The target is a Fido domain-containing protein from Alkalihalophilus, possibly just one domain of it: MQVKEYKPSSYNLDAYPILFELENHMRDTIFLNKKYYDPKDIPHVMTFSMLYLQLQKQYSKGNRAFSHLMLAFIEKSLPIRNKVCHMEEITEDEFDTLELCLKLVRIGIKNRDYKFNK

The starting binder is a nanobody of 119 residues: QVQLVESGGGLVQPGGSLRLSCAASGFDISLASMYWVRQAPGKGPEWLSHMSLLSTYIKYTDSVKGRFTISRDNAKNTLYLQMNSLKPDDTAVYYCVARIPLLGGAYYWGQGTQVTVSS

The two are predicted to dock like this:
Amino acid sequence: MQVKEYKPSSYNLDAYPILFELENHMRDTIFLNKKYYDPKDIPHVMTFSMLYLQLQKQYSKGNRAFSHLMLAFIEKSLPIRNKVCHMEEITEDEFDTLELCLKLVRIGIKNRDYKFNK
Amino acid sequence: QVQLVESGGGLVQPGGSLRLSCAASGFDISLASMYWVRQAPGKGPEWLSHMSLLSTYIKYTDSVKGRFTISRDNAKNTLYLQMNSLKPDDTAVYYCVARIPLLGGAYYWGQGTQVTVSS
Repeated sequence: MQVKEYKPSSYNLDAYPILFELENHMRDTIFLNKKYYDPKDIPHVMTFSMLYLQLQKQYSKGNRAFSHLMLAFIEKSLPIRNKVCHMEEITEDEFDTLELCLKLVRIGIKNRDYKFNK
Repeated sequence: QVQLVESGGGLVQPGGSLRLSCAASGFDISLASMYWVRQAPGKGPEWLSHMSLLSTYIKYTDSVKGRFTISRDNAKNTLYLQMNSLKPDDTAVYYCVARIPLLGGAYYWGQGTQVTVSS
């Protein structure tokens, strides 16, 4: 079967709420456990890349609130987020990466909430 | 082994309605971007609708906008296309298509289901 390339309209406006939710989850996770962060190291405003670097730092200290796979997809999302912020059109592959990243993060949070049963 | 099986096609009069189903197996539909594509006799494939993995992006080609609705039921691992106000020009083989980012982003196609709209 001959497959023709799909030609969607722009994804950029649809990416914005995905990035907003993703950044909020990253921020919430950084502050989840005081054992893993030093208030002196956390600026008042953090960009997506700064949030990622803080999560990496906490992971190296033993924090498993986000898995290695989740962090890998957050890392893949860095250049895509930059394209959205600079009004550069993103591809279907890039949009799917953002969506999969958020899906994995949501699963990780749901499993964490279920396990701890507040 | 990814498999997509369409059903619900048939013969319908102009102005009628049909609902197509696409049963997925071998993967979780909630981790896939889903599409409906049709191919009319003697024509190339036409991409009708796209529902992204989180359903945050849902788009339709102009020829079906307002008449067709894509939806999914993740618990049943099934994609749907509700087709209303059918016209003879809608006569085609309809394909369910999945793009699964975790499997490298190739498009997986079903076998198709025939829809015929005629008086």

The site is helical. Along one stretch of the target, the acidic E92, D93, D96 and E99 are interspersed with the hydrophobic F95, L100 and L102 and followed by K103. Other helices contribute S10, Y11 and D14, and L69 and F73. All structures and effects on binding described here are predictions, and they may be mistaken.

Numbering is sequential along each chain and follows no antibody scheme. Each variant carries one mutation relative to the parent, meaning the best design at that point.

## Variant 1: position 57

With Y to N at position 57, in CDR2, predicted affinity increases. The tyrosine hydrogen bonds to the target's S9 and rests against Y11, D14 and F95. Asparagine still packs on Y11 and F95, but hydrogen bonds to S10 and D14, which suggests that a compact amide suits this polar edge.

The surroundings shift too. The binder's H50 engages the target's E92 and its K59 bonds to S10, while W47 and H50 stop packing on the target's Y6, and Y107 loses its bond to E92. This variant becomes the parent.

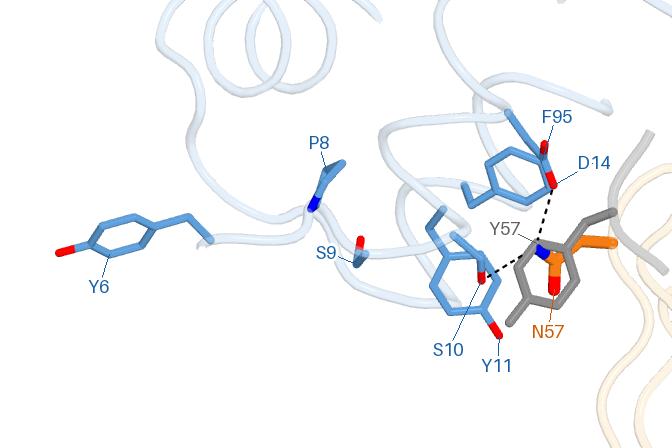
Y to N at position 57 near the target's S9, S10, Y11, D14 and F95, with the old side chain gray, the new one orange and target residues blue. The close-ups each come from a single predicted structure, whose polar contacts are dashed; a bond that most other predictions lack is treated as absent in the text.

## Variant 2: position 53

Changing L to T at position 53, also in CDR2, is predicted to diminish binding sharply. The leucine lies against the target's E99, L100 and K103, with its backbone hydrogen bonded to E99. The variant cannot be placed reliably on the target, so there are no new contacts to compare. Threonine is probably too small and polar to cover this greasy surface. L53 stays.

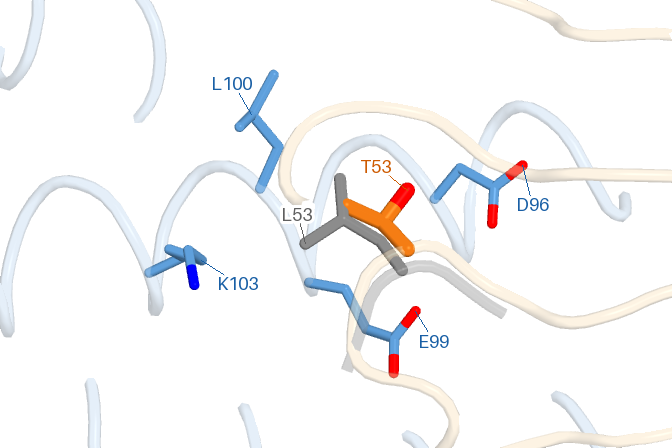
L to T at position 53, with the target's D96, E99, L100 and K103.

## Variant 3: position 57

Predicted affinity decreases on going from N to T at position 57. Threonine keeps the hydrogen bond to the target's D14 but gives up the bond to S10 and the packing on Y11 and F95. The binder's K59 also comes off Y11, and its L102 off L69. Being small and polar seems insufficient without the reach and geometry of the amide, and the parent keeps N57.

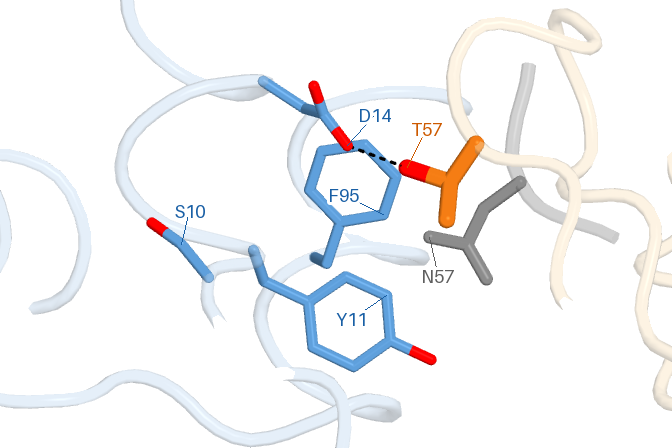
N to T at position 57, beside the target's S10, Y11, D14 and F95.

## Variant 4: position 101

In CDR3, P to Y at position 101 leaves predicted affinity essentially unchanged. In the current parent, proline packs on the target's L100. Tyrosine instead lies on D96 and hydrogen bonds to D93 and D96. Meanwhile the binder's R99 loses its packing on D93 and its salt bridge to D96, so the gains and losses plausibly cancel. The mutation is not carried forward.

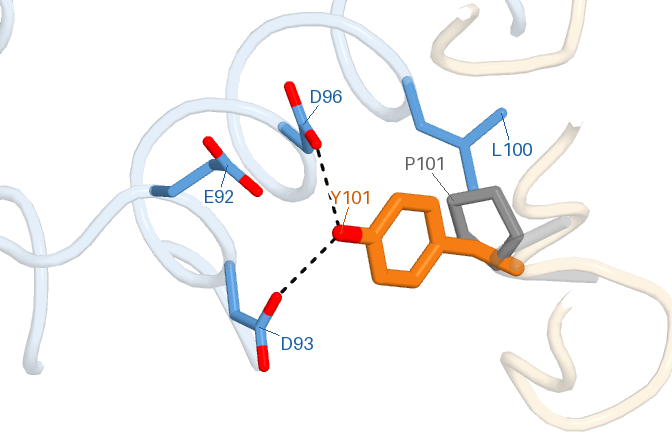
P to Y at position 101, with the target's E92, D93, D96 and L100.

## Variant 5: position 52

The mutation S to H at position 52, in CDR2, causes a large decrease in predicted affinity. Serine sits against the target's F95 and hydrogen bonds to E99. With histidine, no trustworthy arrangement of the complex emerges. My reading is that the space here is too tight for a ring, and the serine remains.

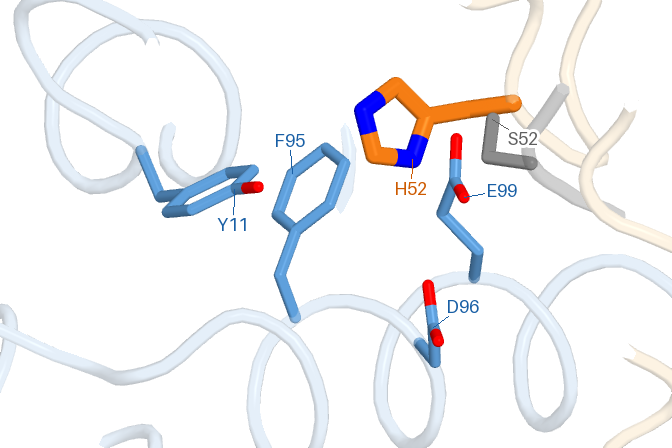
S to H at position 52, near the target's Y11, F95, D96 and E99.

## Variant 6: position 33

In CDR1, S to K at position 33 is predicted to diminish binding severely. The serine hydrogen bonds to the target's D96, and lysine might seem a natural partner for that acid. Yet the modelled complex becomes too uncertain to interpret. Where serine already reaches the carboxylate, a much longer side chain may have nowhere to go. The parent retains S33.

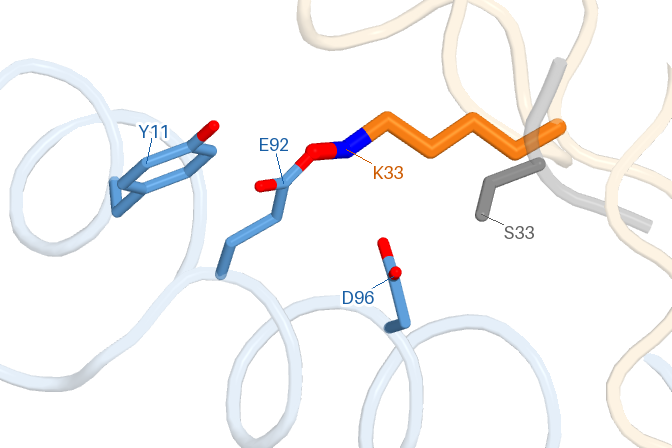
S to K at position 33, with the target's Y11, E92 and D96.

## Variant 7: position 102

Going from L to V at position 102, in CDR3, decreases predicted affinity. The binder's leucine spans a hydrophobic patch made of the target's L69, F73 and L100, whereas valine reaches only L100. The binder's R99 also stops packing on D93. Having less hydrocarbon to bury is a possible cause, and the mutation is dropped.

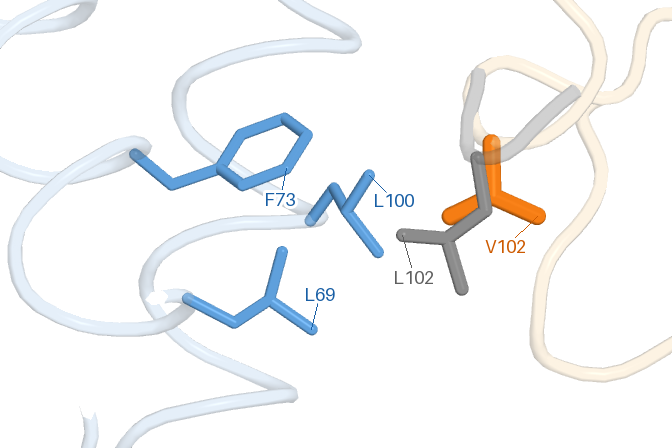
L to V at position 102, facing the target's L69, F73 and L100.

## Variant 8: position 53

The change L to I at position 53 is predicted to boost binding. The backbone bond to the target's E99 and the packing on L100 both persist, while the side chain's other contacts move from E99 and K103 to D96. Isoleucine branches at the beta carbon just as threonine does, so branching alone is unlikely to explain the threonine result. The position appears to want hydrophobic bulk, with isoleucine's shape the closer fit. I53 enters the parent.

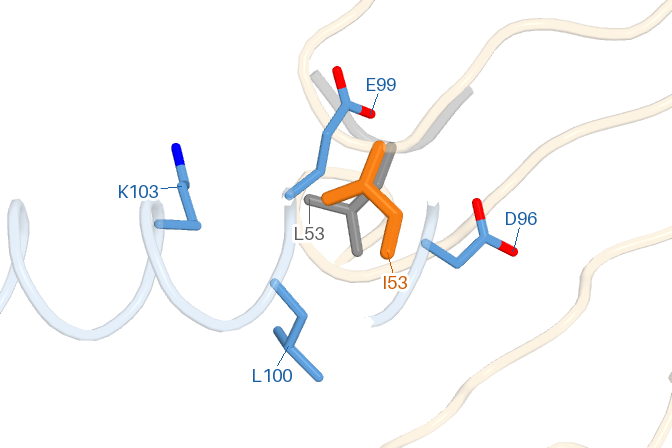
L to I at position 53, alongside the target's D96, E99, L100 and K103.

## Variant 9: position 56

For T to N at position 56, in CDR2, predicted affinity decreases. Both residues hydrogen bond to the target's E99, so the contacts do not account for the difference. Threonine's more restricted side chain might hold the bond or the loop more steadily, but that is conjecture. T56 is kept.

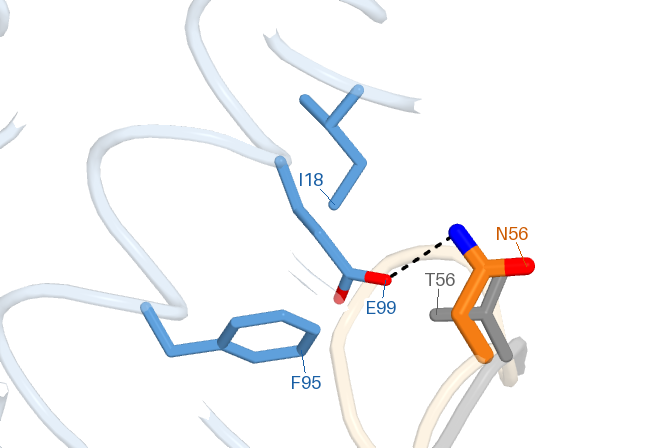
T to N at position 56, with the target's I18, F95 and E99.

## Variant 10: position 107

Predicted affinity increases with Y to K at position 107, in CDR3. By now the tyrosine only grazes the target's E92 and D93, and lysine makes no persistent contact at all. No direct interaction explains the gain, although a positive charge near these acids could help through longer-range attraction. The lysine is carried forward.

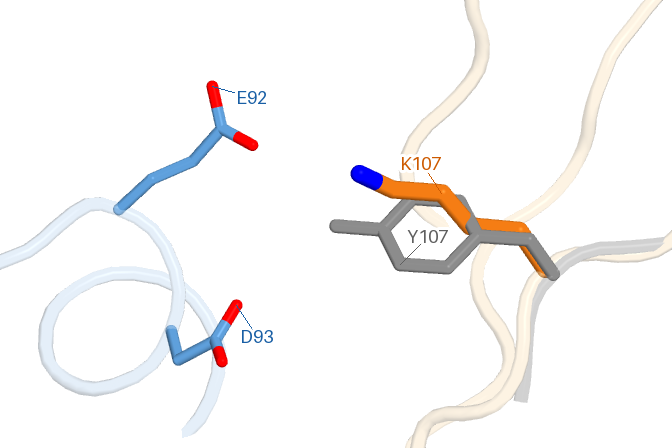
Y to K at position 107, shown with the target's E92 and D93.

## Variant 11: position 54

Mutating L to G at position 54, in CDR2, is predicted to diminish binding greatly. The leucine packs on the target's E99, L102 and K103, and its backbone hydrogen bonds to E99. Glycine preserves only the backbone bond, and over in CDR3 the binder's own L102 loses touch with the target's L69. The hydrophobic cover evidently matters, and glycine may also loosen the loop. The parent is unchanged.

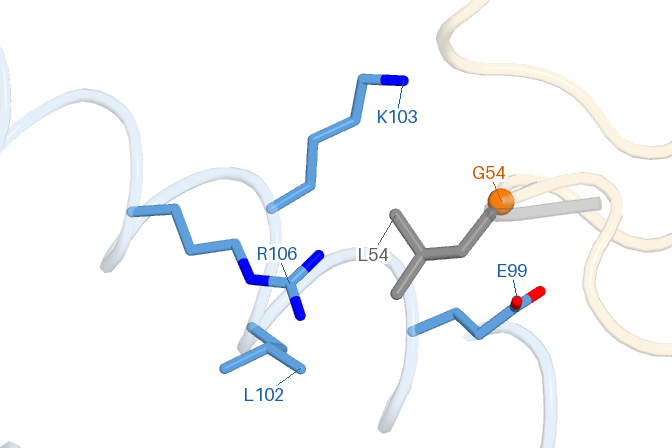
L to G at position 54, with the target's E99, L102, K103 and R106.

## Variant 12: position 52

A conservative mutation, S to T at position 52, decreases predicted affinity. Threonine reproduces serine's packing on the target's F95 and its hydrogen bond to E99, but the binder's N57 no longer packs on F95. Even an added methyl group seems to disturb the neighbors, consistent with the crowding inferred for histidine. Serine stays.

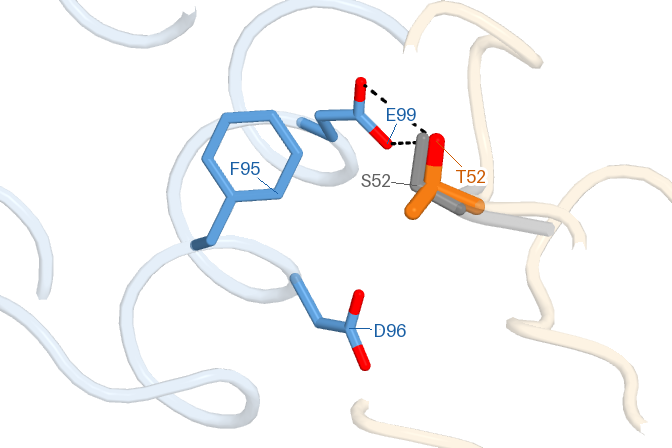
S to T at position 52, next to the target's F95, D96 and E99.

## Variant 13: position 50

At the start of CDR2, H to R at position 50 is predicted to boost binding. In this parent, histidine simply packs against the target's E92. Arginine maintains that packing and adds salt bridges to E92 and D96. Its length and broad, positively charged tip seem well suited to spanning acids a helical turn apart. This variant takes over as the parent.

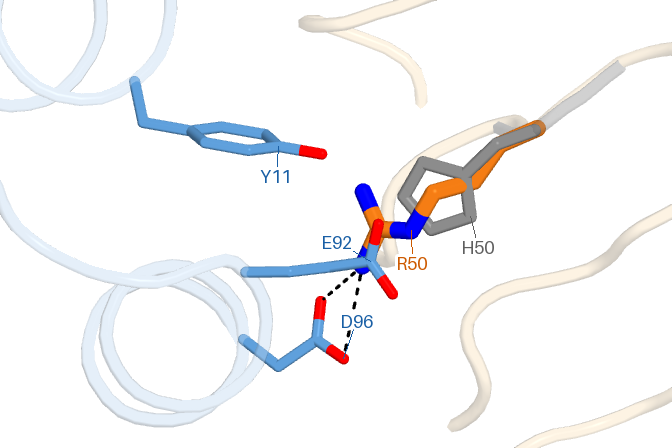
H to R at position 50, with the target's Y11, E92 and D96.

## Variant 14: position 50

With R to A at position 50, predicted affinity decreases. Alanine has no lasting contact with the target, so the packing on E92 and the salt bridges to E92 and D96 all disappear. This supports the idea that arginine contributes directly, beyond merely displacing histidine. R50 is retained.

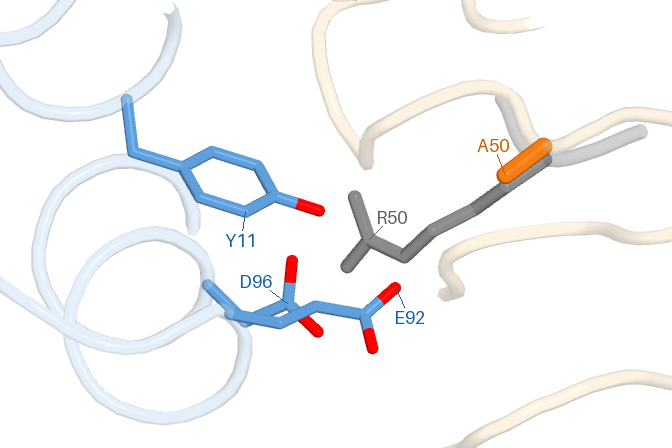
R to A at position 50, near the target's Y11, E92 and D96.

## Variant 15: position 52

Predicted affinity decreases steeply for S to R at position 52. Arginine packs on the target's F95 and E99 and forms a salt bridge to D96, but serine's hydrogen bond to E99 is gone. The binder's I53 loses its backbone bond to E99 and its packing on D96, and Y35 no longer packs on E92.

New packing of I53 on the target's K103, and of L54 on I18, does not compensate. The bulky side chain appears to push CDR2 out of its seat, and the parent keeps S52.

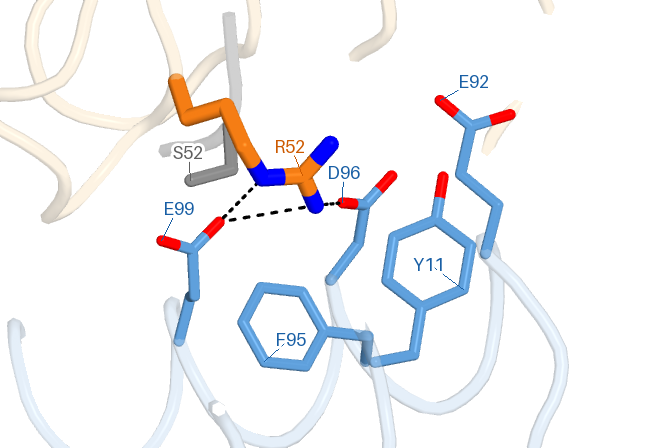
S to R at position 52, among the target's Y11, E92, F95, D96 and E99.

## Variant 16: position 102

Changing L to I at position 102 makes no appreciable difference to predicted affinity. Leucine packs on the target's L69, F73 and L100, while isoleucine only brushes L69, L100 and L104. The contacts alone would suggest a loss, so they do not explain the tie. Considered alongside valine, it hints that hydrophobic size matters more here than exact packing. The leucine stays.

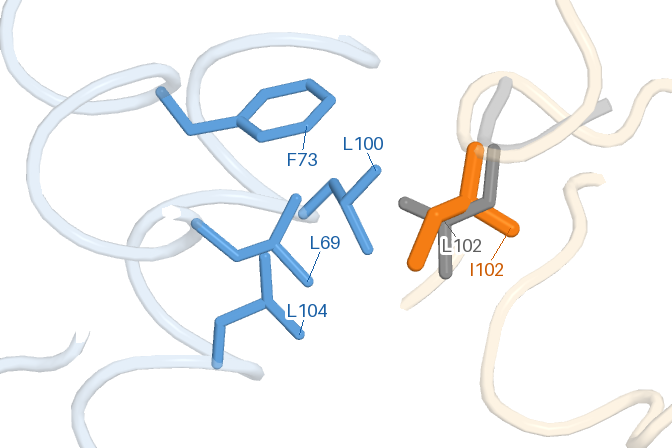
L to I at position 102, with the target's L69, F73, L100 and L104.

## What the target wants

The best design overall combines H to R at position 50, L to I at position 53, Y to N at position 57 and Y to K at position 107. Its modelled interface is confident, and its predicted affinity is far higher than that of the starting nanobody.

Its sequence is: QVQLVESGGGLVQPGGSLRLSCAASGFDISLASMYWVRQAPGKGPEWLSRMSILSTNIKYTDSVKGRFTISRDNAKNTLYLQMNSLKPDDTAVYYCVARIPLLGGAKYWGQGTQVTVSS

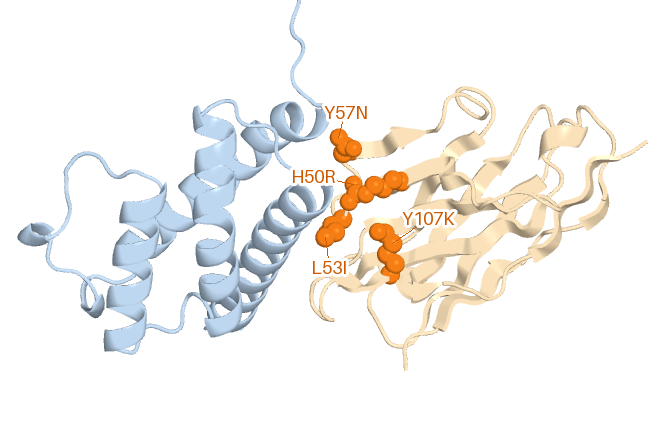
The whole final complex, with the target pale blue, the binder pale orange and the side chains that differ from the start as orange spheres.

The predictions favor an interface carried mainly by CDR2. The binder's position 52 needs a very small polar side chain, serine, against the target's F95 and E99. Positions 53 and 54 need substantial hydrophobic residues, isoleucine and leucine, which cover the target's L100, L102 and K103 while their backbones bond to E99. Threonine is preferred at 56, also bonding to E99, and asparagine at 57, linking S10 and D14.

Around the target's acidic E92, D93 and D96, the models favor positive charge where there is room. The binder's R50 forms salt bridges there, as does the untested R99, and K107 may help from a distance. In CDR3, position 102 takes leucine or isoleucine toward the target's L69 and L100, and position 101 tolerates proline or tyrosine.

The largest predicted losses come from putting bulky residues in place of the binder's S33 or S52, or from stripping hydrophobic bulk from positions 53 and 54. Avoid both, even when the larger residue offers a complementary charge or the smaller one preserves a backbone hydrogen bond.